Interviewer: What is the target, and where does the binder sit?

Designer: It is a YkgJ family cysteine cluster protein from a Candidatus Bathyarchaeota archaeon. The site spans strands, helices and loops, mixing hydrophobic patches with charged residues. Every structure and outcome here is a model's prediction, plausible but never measured.

Interviewer: The target sequence is: MCSVTSLMLSTTLPIARRNELFKCKLCGWKCCSLHPEVFEEDLERIRRVSPFFKPYLSPEGKMLLMGDKGYCPFLEKGRCMIHEHKPVLCKIYPFYPVNKMLLVPFLKLPDDVEVVKHGLEEYVFFFDEECPGVGEGDQVDFDEILRIFLNAKSLRSFP

The starting binder, an 80-residue helical miniprotein, is: MPKLSDEELEKRLRYYKKEARRTNGKSKSINLMVELIELKIKSRKTGDEKYQKMAFEKFKKAIMENPAHFELLLQIVMTP

Predicted complex (target, then binder):
């Protein structure tokens, strides 16, 4: 028997399709209004230009790029002051990889979504509908996005 | 994926309401987290499917405003 939750989880989620296009419009604000996770690799890069940077520690034990005013501490006058050293999740914005198996219990994915394999796992890519660059520009290299994301996560503490 | 107990939801709600006050309501991601947890609690208390539907709509926005918490958001919204 399908649950009420399953019936409400139709195909309306913003998941990237095959041949998705993207070009950053340099809007200067949307990605800096987020609180992305900061991995150890990111912390090293940031501290090269901001040696006293201390990330926010969430109750779930994640290091986040969050300032006291509810936006990124490196946003100044509409610009990212650490652009050349931005965290992995800022580099792959507006996309966010998700293991497909996390979604399967709850919904059926459309046939035309982008799927990238990594070993025995398959990933799909959520995107920020408010990013003006999605749907325009160049074909997105989702294989590269996934490699960047997974490499950053694996350096944390896996033996 | 195990569901959060009512006690765990209430603890998270208190925490994120405190964070919303600390940031003077200026963090969209914290505000959405508060709203989403409130909707889930109401869904459990009332059994009214409209609150689950509202939580799902908020979930869509919350994922991309708070991607670091993707698994927590999924745990809150998609479990009973």
């Amino acid at each position: 028997m399908c649950s009420v939750t399953s019936l409400m989880l139709s195909t309306t989620l913003p998941i990237a399709r095959r041949n998705e296009l993207f070009k950053c419009k340099l809007c200067g604000w949307k990605c800096c209004s987020l609180h992305p996770e900061v991995f150890e690799e990111d912390l090293e890069r940031i501290r090269r230009v901001s040696p006293f940077f201390k990330p926010y520690l969430s109750p779930e034990g994640k290091m986040l790029l969050m300032g006291d005013k509810g936006y990124c501490p490196f946003l100044e006058k509409g610009r990212c002051m650490i652009h050349e050293h931005k965290p992995v999740l800022c580099k792959i914005y507006p996309f966010y990889p998700v293991n497909k198996m996390l979604l399967v219990p709850f919904l059926k994915l459309p046939d035309d979504v982008e799927v990238v394999k990594h070993g025995l796992e398959e990933y799909v890519f959520f995107f920020d509908e408010e990013c003006p660059g999605v749907g325009e520009g160049d074909q997105v290299d989702f294989d590269e996005i996934l490699r960047i994301f997974l490499n950053a996560k694996s350096l944390r503490s896996f033996p | 994926m195990p569901k959060l107990s009512d006690e765990e939801l209430e603890k998270r709600l208190r925490y994120y309401k405190k964070e919303a006050r600390r940031t003077n309501g200026k963090s969209k991601s914290i505000n959405l987290m508060v709203e989403l947890i409130e909707l889930k609690i109401k869904s459990r208390k009332t059994g009214d499917e409209k609150y689950q539907k509202m939580a799902f709509e908020k979930f869509k926005k919350a994922i991309m405003e708070n991607p670091a918490h993707f698994e927590l958001l999924l745990q809150i919204v998609m479990t009973p």

How are changes judged?

Designer: Each trial makes replacements in the binder and is compared with the parent sequence, the best design so far.

Interviewer: Up, down, or flat: predicted binding after His69Pro/Leu72Tyr?

Designer: Flat. Both positions, in the binder's fourth helix, rest against target Glu60 before and after. Binder Pro67 loses its contacts with target Tyr96, while binder Arg12 gains one with target Pro59. Such changes may cancel out, and the parent sequence stays.

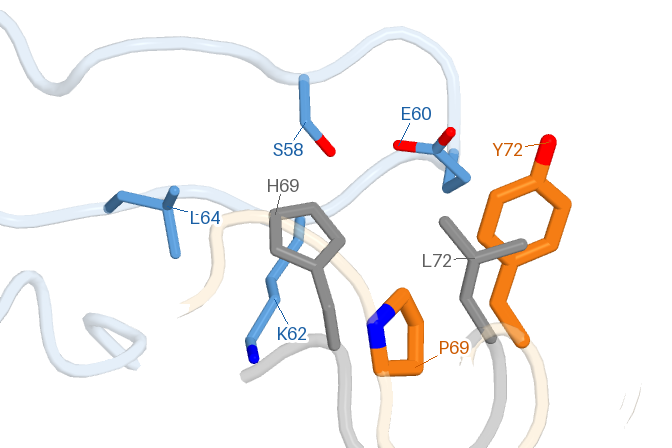
His69Pro/Leu72Tyr near target Ser58, Glu60, Lys62 and Leu64, with old side chains gray, new ones orange and target residues blue. Dashes in these pictures mark polar contacts in a single prediction; the discussion ignores those that don't recur across predictions.

Interviewer: Hypothetically, would Lys3Tyr/Lys60Val make this binder worse at binding the target or better?

Designer: Better, the model predicts. Loop position 3 has no lasting target contact with either residue. In the third helix, Lys60 lies against target Leu13 and Pro14, whereas valine meets target Thr11, and the pose shifts. A compact nonpolar side chain may suit that uncharged stretch, but neither replacement can be credited alone. Both are carried forward.

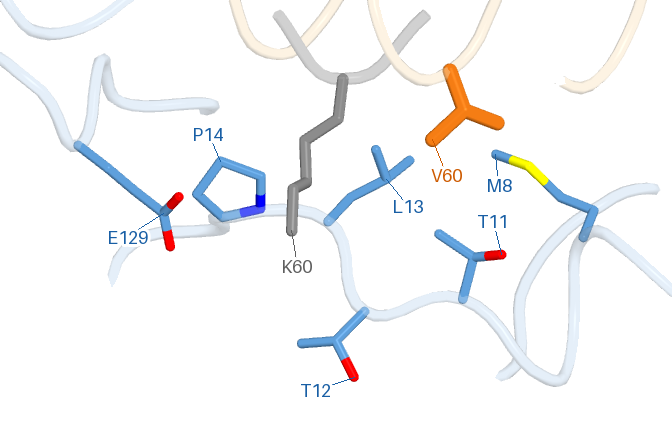
Lys60Val beside target Thr11, Leu13 and Pro14.

Interviewer: Does Glu65Lys/Leu74Trp sacrifice binding strength?

Designer: Yes, a great deal of predicted strength. Glu65, in the binder's third helix, makes a salt bridge and a backbone hydrogen bond with target Lys30, though it sits near the like charge of target Glu130. Lysine pairs with Glu130 instead. In the fourth helix, tryptophan touches target Leu102 and Phe106, as leucine does. The lost Lys30 pairing or the added bulk could be responsible.

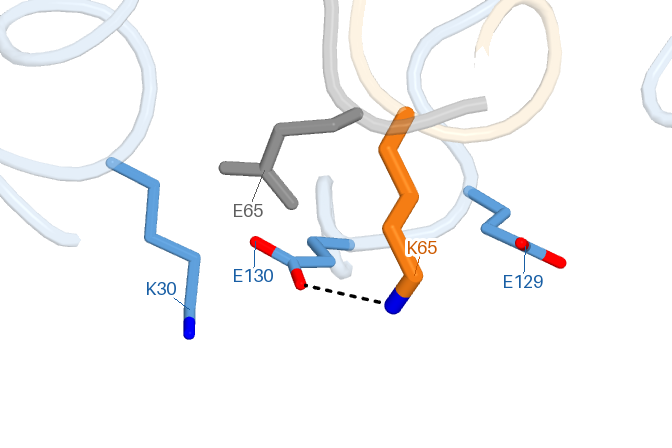
Glu65Lys with target Lys30, Glu129 and Glu130.

Interviewer: Does Ile30Pro/Glu65Gln help or hurt?

Designer: It hurts predicted binding badly. Glutamine hydrogen-bonds to target Glu130 but gives up both links to target Lys30. Position 30 has no stable target contact either way, although proline could disrupt the binder's second helix, so again there are two suspects.

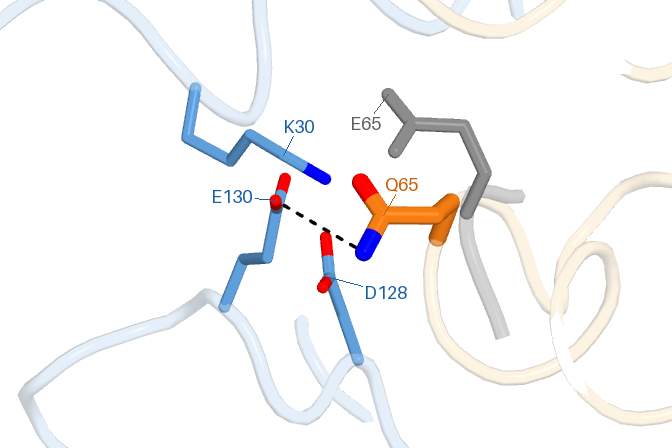
Glu65Gln with target Lys30, Asp128 and Glu130.

Interviewer: Does Phe56Tyr/Ile63Leu leave binding intact?

Designer: No, it is expected to impair binding. Both sit in the third helix. Phe56 nestles among target Val4, Leu7, Met8 and Phe106, while tyrosine keeps only Leu7. Leucine at 63 retains isoleucine's contacts with target Leu13 and Phe126. This suggests, without isolating it, that a hydroxyl is unwelcome in the greasy patch around position 56.

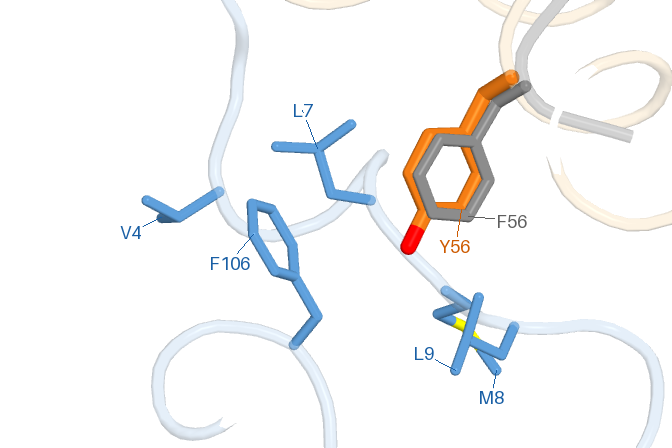
Phe56Tyr among target Val4, Leu7, Met8 and Phe106.

Interviewer: Is binding up, down, or flat after Phe56Met/Phe59Thr?

Designer: Sharply down in the prediction. Of Phe56's partners, methionine keeps only target Phe106, perhaps because it lacks the broad ring. Position 59, on the same helix, has no consistent target contact before or after, but losing its ring could weaken the binder's own packing.

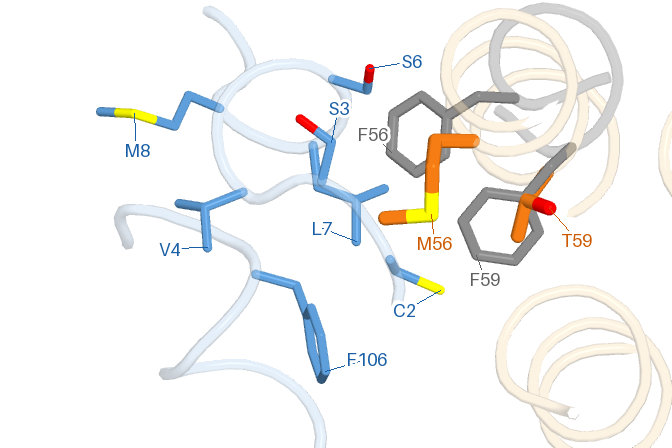
Phe56Met/Phe59Thr near target Val4, Leu7, Met8 and Phe106.

Interviewer: Would Glu8Pro/Ile30Leu make the modelled binding worse or better?

Designer: Neither. Glu8, in the binder's first helix, only grazes target Pro59, and proline makes no lasting contact. Leucine at 30 reaches target His35, which isoleucine does not reliably do here, and binder His69 gains hydrogen bonds to the target backbone. The extra contacts bring no clear benefit, so the pair is dropped.

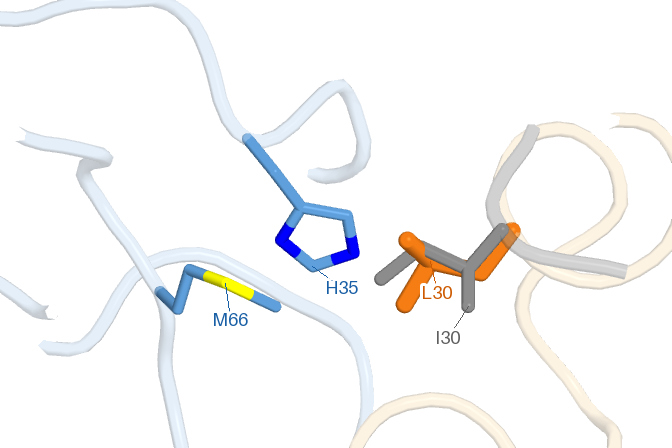
Ile30Leu with target His35 and Met66.

Interviewer: Does Arg12Tyr/Glu65His cost binding strength?

Designer: Yes, predicted strength falls. In the first helix, tyrosine keeps Arg12's contact with target Pro59 but loses its salt bridge to target Glu60. Histidine at 65 lets go of target Lys30 and merely brushes nearby residues, and the pose moves. Either lost charge pair may matter.

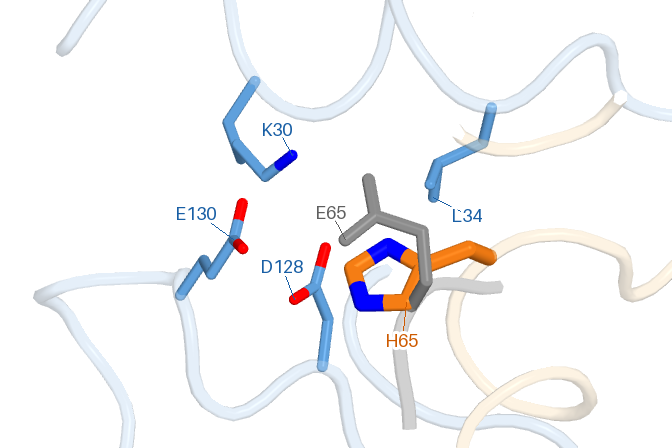
Glu65His with target Lys30, Leu34, Asp128 and Glu130.

Interviewer: Does Ser29Gln/Phe70His help or hurt?

Designer: It hurts severely, by the model's estimate. Ser29, in the binder's second helix, has no regular target partner, while Phe70, in the fourth, sits against target Val98, Leu102, Leu103 and Phe126. The variant cannot be placed reliably, so its contacts are unknown. A polar histidine plausibly suits that hydrophobic cluster poorly, though the glutamine may contribute.

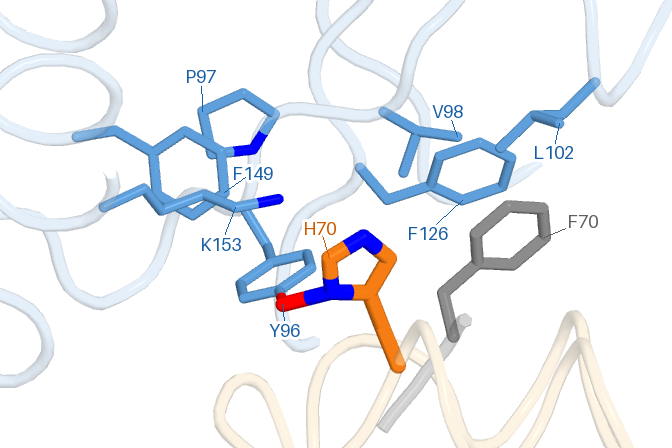
Phe70His with target Tyr96, Val98, Leu102 and Phe126.

Interviewer: Does Glu57Leu leave binding intact?

Designer: No, computed binding is greatly impaired. Neither residue at this third-helix position holds a contact with the target, so the contacts don't explain the loss.

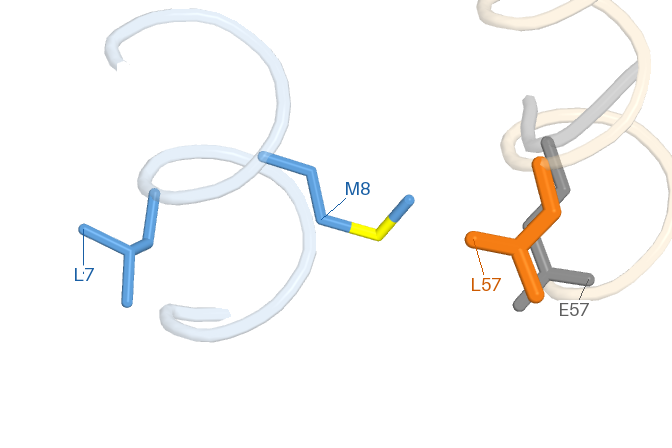
Glu57Leu with target Leu7 and Met8.

Interviewer: Up, down, or flat: binding after Tyr15Val?

Designer: Down, as modelled. Tyr15, in the binder's first helix, lies across target Ser58 and Pro59, while valine reaches only Pro59. The binder shifts and trades several other contacts. The long aromatic side chain may help seat this helix.

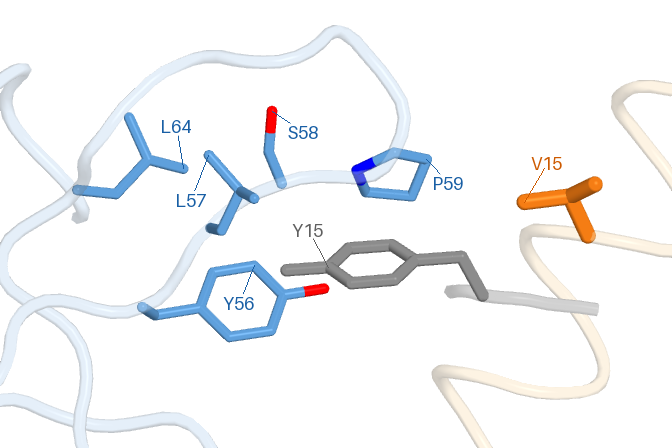
Tyr15Val near target Tyr56, Ser58 and Pro59.

Interviewer: Hypothetically, would Met64Arg make binding worse or better?

Designer: Better, in the prediction. Methionine, late in the third helix, only skims the target. Arginine hydrogen-bonds to the backbone of target Thr12, leans on target Pro14 and forms a salt bridge with target Glu129. Its long stem and charged tip seem to match this mixed surface. As a lone replacement it earns the credit, and it joins the parent sequence.

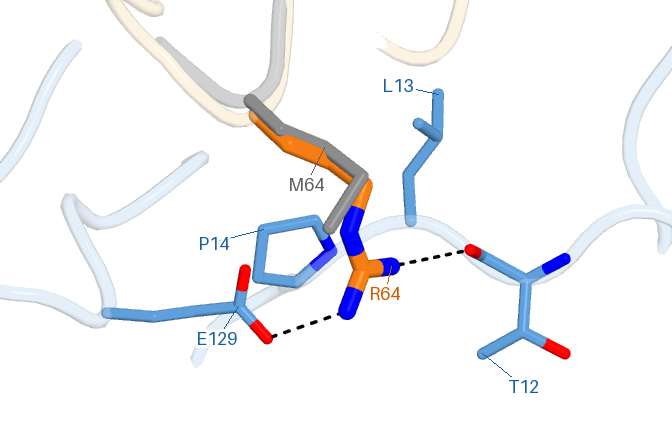
Met64Arg with target Thr12, Leu13, Pro14 and Glu129.

Interviewer: Does Ile37Leu sacrifice binding strength?

Designer: No, predicted strength is preserved. Neither isomer at this second-helix position engages the target. Binder Met78 picks up target Phe106 without evident benefit, and the parent sequence is unchanged.

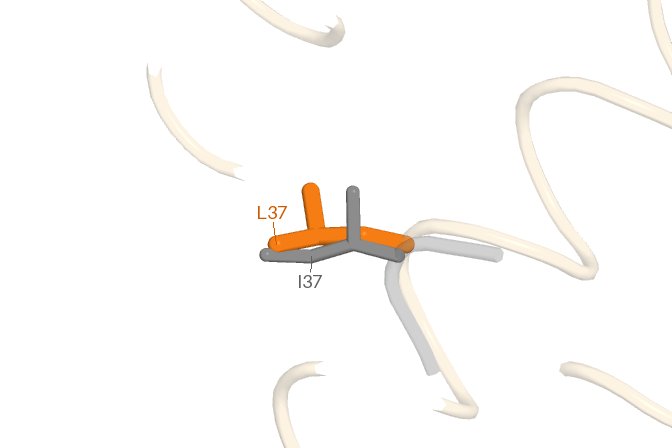
Ile37Leu, with no target residue close enough to draw.

Interviewer: Does Ile30Asn/Leu74Val help or hurt?

Designer: Neither, according to the model. Ile30 now rests on target His35, which asparagine hardly reaches. Valine at 74 keeps target Phe106 but loses target Leu102, and binder Met78 again meets Phe106. These lighter contacts seem tolerated, but the pair is not kept.

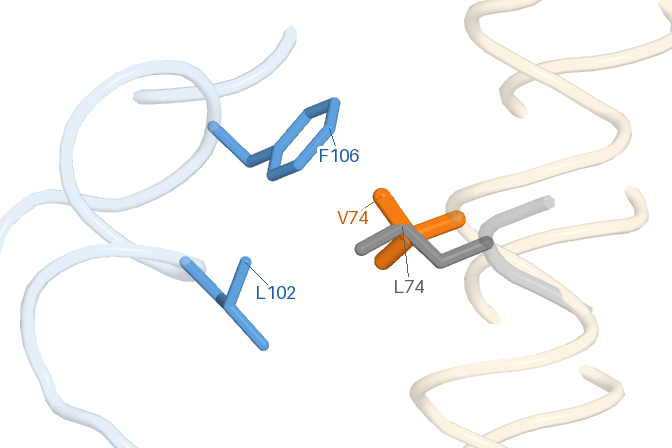
Leu74Val beside target Leu102 and Phe106.

Interviewer: Does His69Gln leave binding intact?

Designer: Yes, predicted binding is essentially untouched. Histidine has only a glancing contact with target Leu34, and glutamine has no steady one, so there is probably little to lose. Histidine stays.

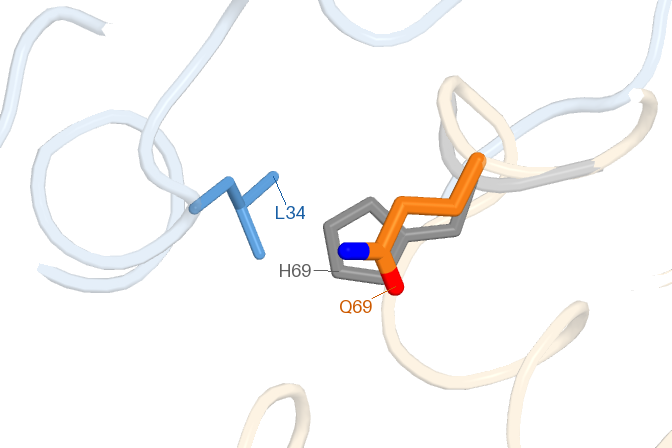
His69Gln near target Leu34.

Interviewer: Is binding up, down, or flat after Arg22Phe/Thr23Val?

Designer: Up, the model predicts. In the first helix, Arg22 lies against target Asp68, whereas phenylalanine also covers target Tyr56, Met66 and Gly67. Valine keeps threonine's contact with target Gly70 and adds Met66. Broader nonpolar packing probably explains the gain, though each replacement's share is unknown. Both enter the parent sequence.

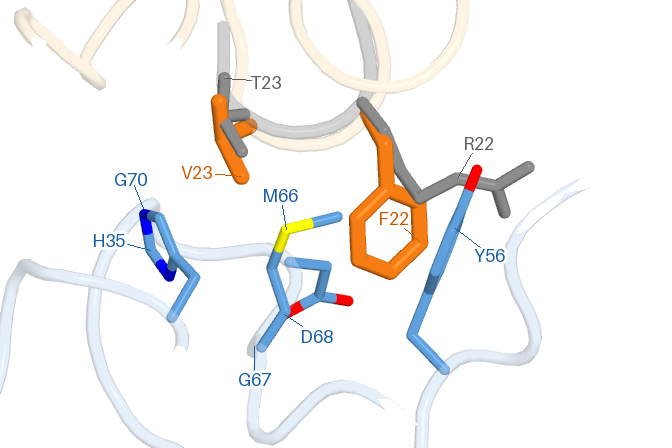
Arg22Phe/Thr23Val, with the old binder laid onto the new pose, near target Tyr56, Met66, Gly67, Asp68 and Gly70.

Interviewer: Would Phe70Tyr be expected to make binding worse or better?

Designer: Neither. The ring still meets target Val98, Leu102, Leu103 and Phe126, and tyrosine adds hydrogen bonds to the backbone of target Leu102 and Val104. However, it loses target Phe106, and binder Glu71 loses target Tyr96. The gains and losses may balance, and phenylalanine stays.

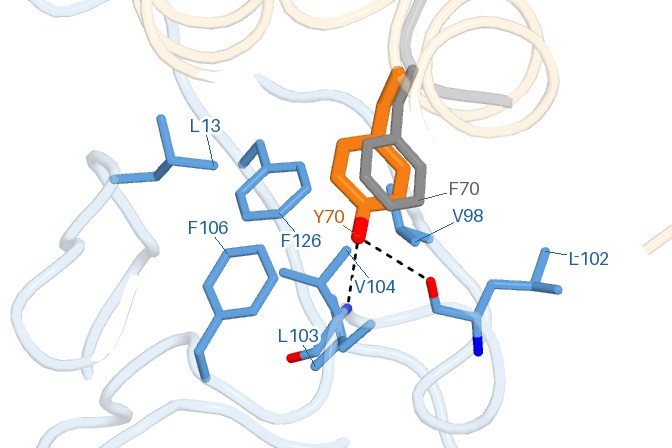
Phe70Tyr among target Val98, Leu102, Leu103, Val104, Phe106 and Phe126.

Interviewer: Does Phe22Arg/Glu65Leu sacrifice binding strength?

Designer: Yes, computed strength drops. Arginine keeps target Tyr56, hydrogen-bonds to the backbone of target Gly67 and pairs with target Asp68, but both it and binder Val23 lose touch with target Met66. Leucine at 65 forfeits the salt bridge and backbone hydrogen bond with target Lys30. The new polar contacts apparently fail to compensate, and either replacement could be at fault.

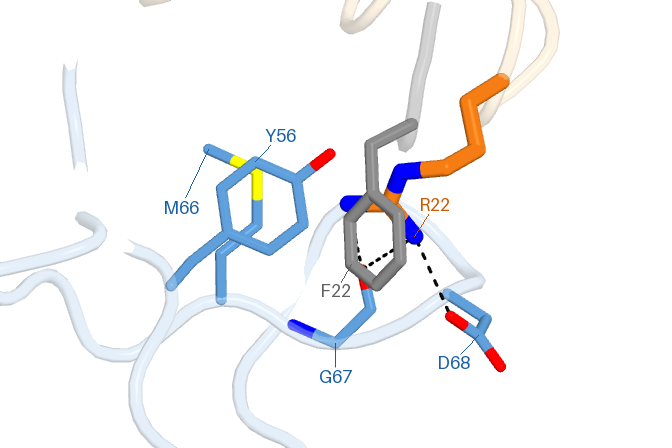
Phe22Arg with target Tyr56, Met66, Gly67 and Asp68.

Interviewer: Which design comes out best overall?

Designer: The one carrying Lys3Tyr/Arg22Phe/Thr23Val/Lys60Val/Met64Arg. It is predicted to bind far better than the starting design, and its interface is modelled with confidence.

Its sequence is: MPYLSDEELEKRLRYYKKEARFVNGKSKSINLMVELIELKIKSRKTGDEKYQKMAFEKFVKAIRENPAHFELLLQIVMTP

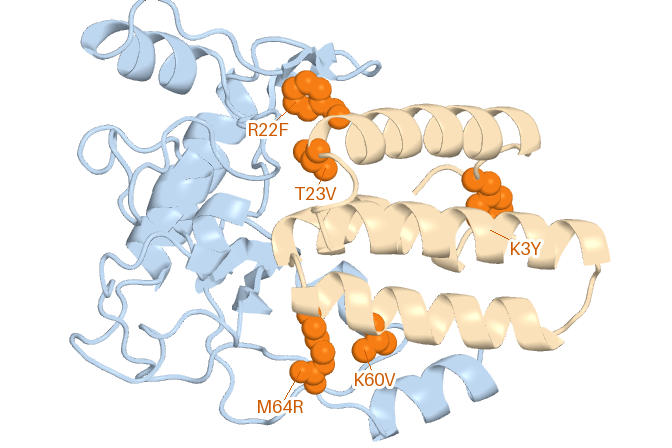
The whole final complex, with the target pale blue, the binder pale orange and side chains that differ from the start as orange spheres.

Interviewer: So what does this target want from a binder?

Designer: The predictions favor aromatic and other nonpolar side chains on its hydrophobic patches, with matched charges alongside. On the binder's first helix, that means tyrosine at 15 over target Pro59, and phenylalanine at 22 with valine at 23 around target Met66. On the third, it means phenylalanine at 56 against target Leu7 and Met8, and aliphatic residues at 60 and 63, which both meet target Leu13 in the final complex. On the fourth, phenylalanine or tyrosine at 70 suits the cluster around target Val98, Leu102 and Phe126.

For charges, they favor arginine at 64, reaching target Glu129, and probably glutamate at 65, facing target Lys30. Every trial replacing that glutamate fares worse, though each includes another replacement.

Interviewer: And what should a binder avoid?

Designer: The predictions disfavor valine at 15 and, for unexplained reasons, leucine at 57. Less certainly, because the evidence comes from pairs, they argue against tyrosine at 12, proline at 30, tyrosine or methionine at 56, threonine at 59 and histidine at 70. Binder positions 37, 69 and 74 accept modest changes without improving, and an added contact does not by itself mean stronger predicted binding.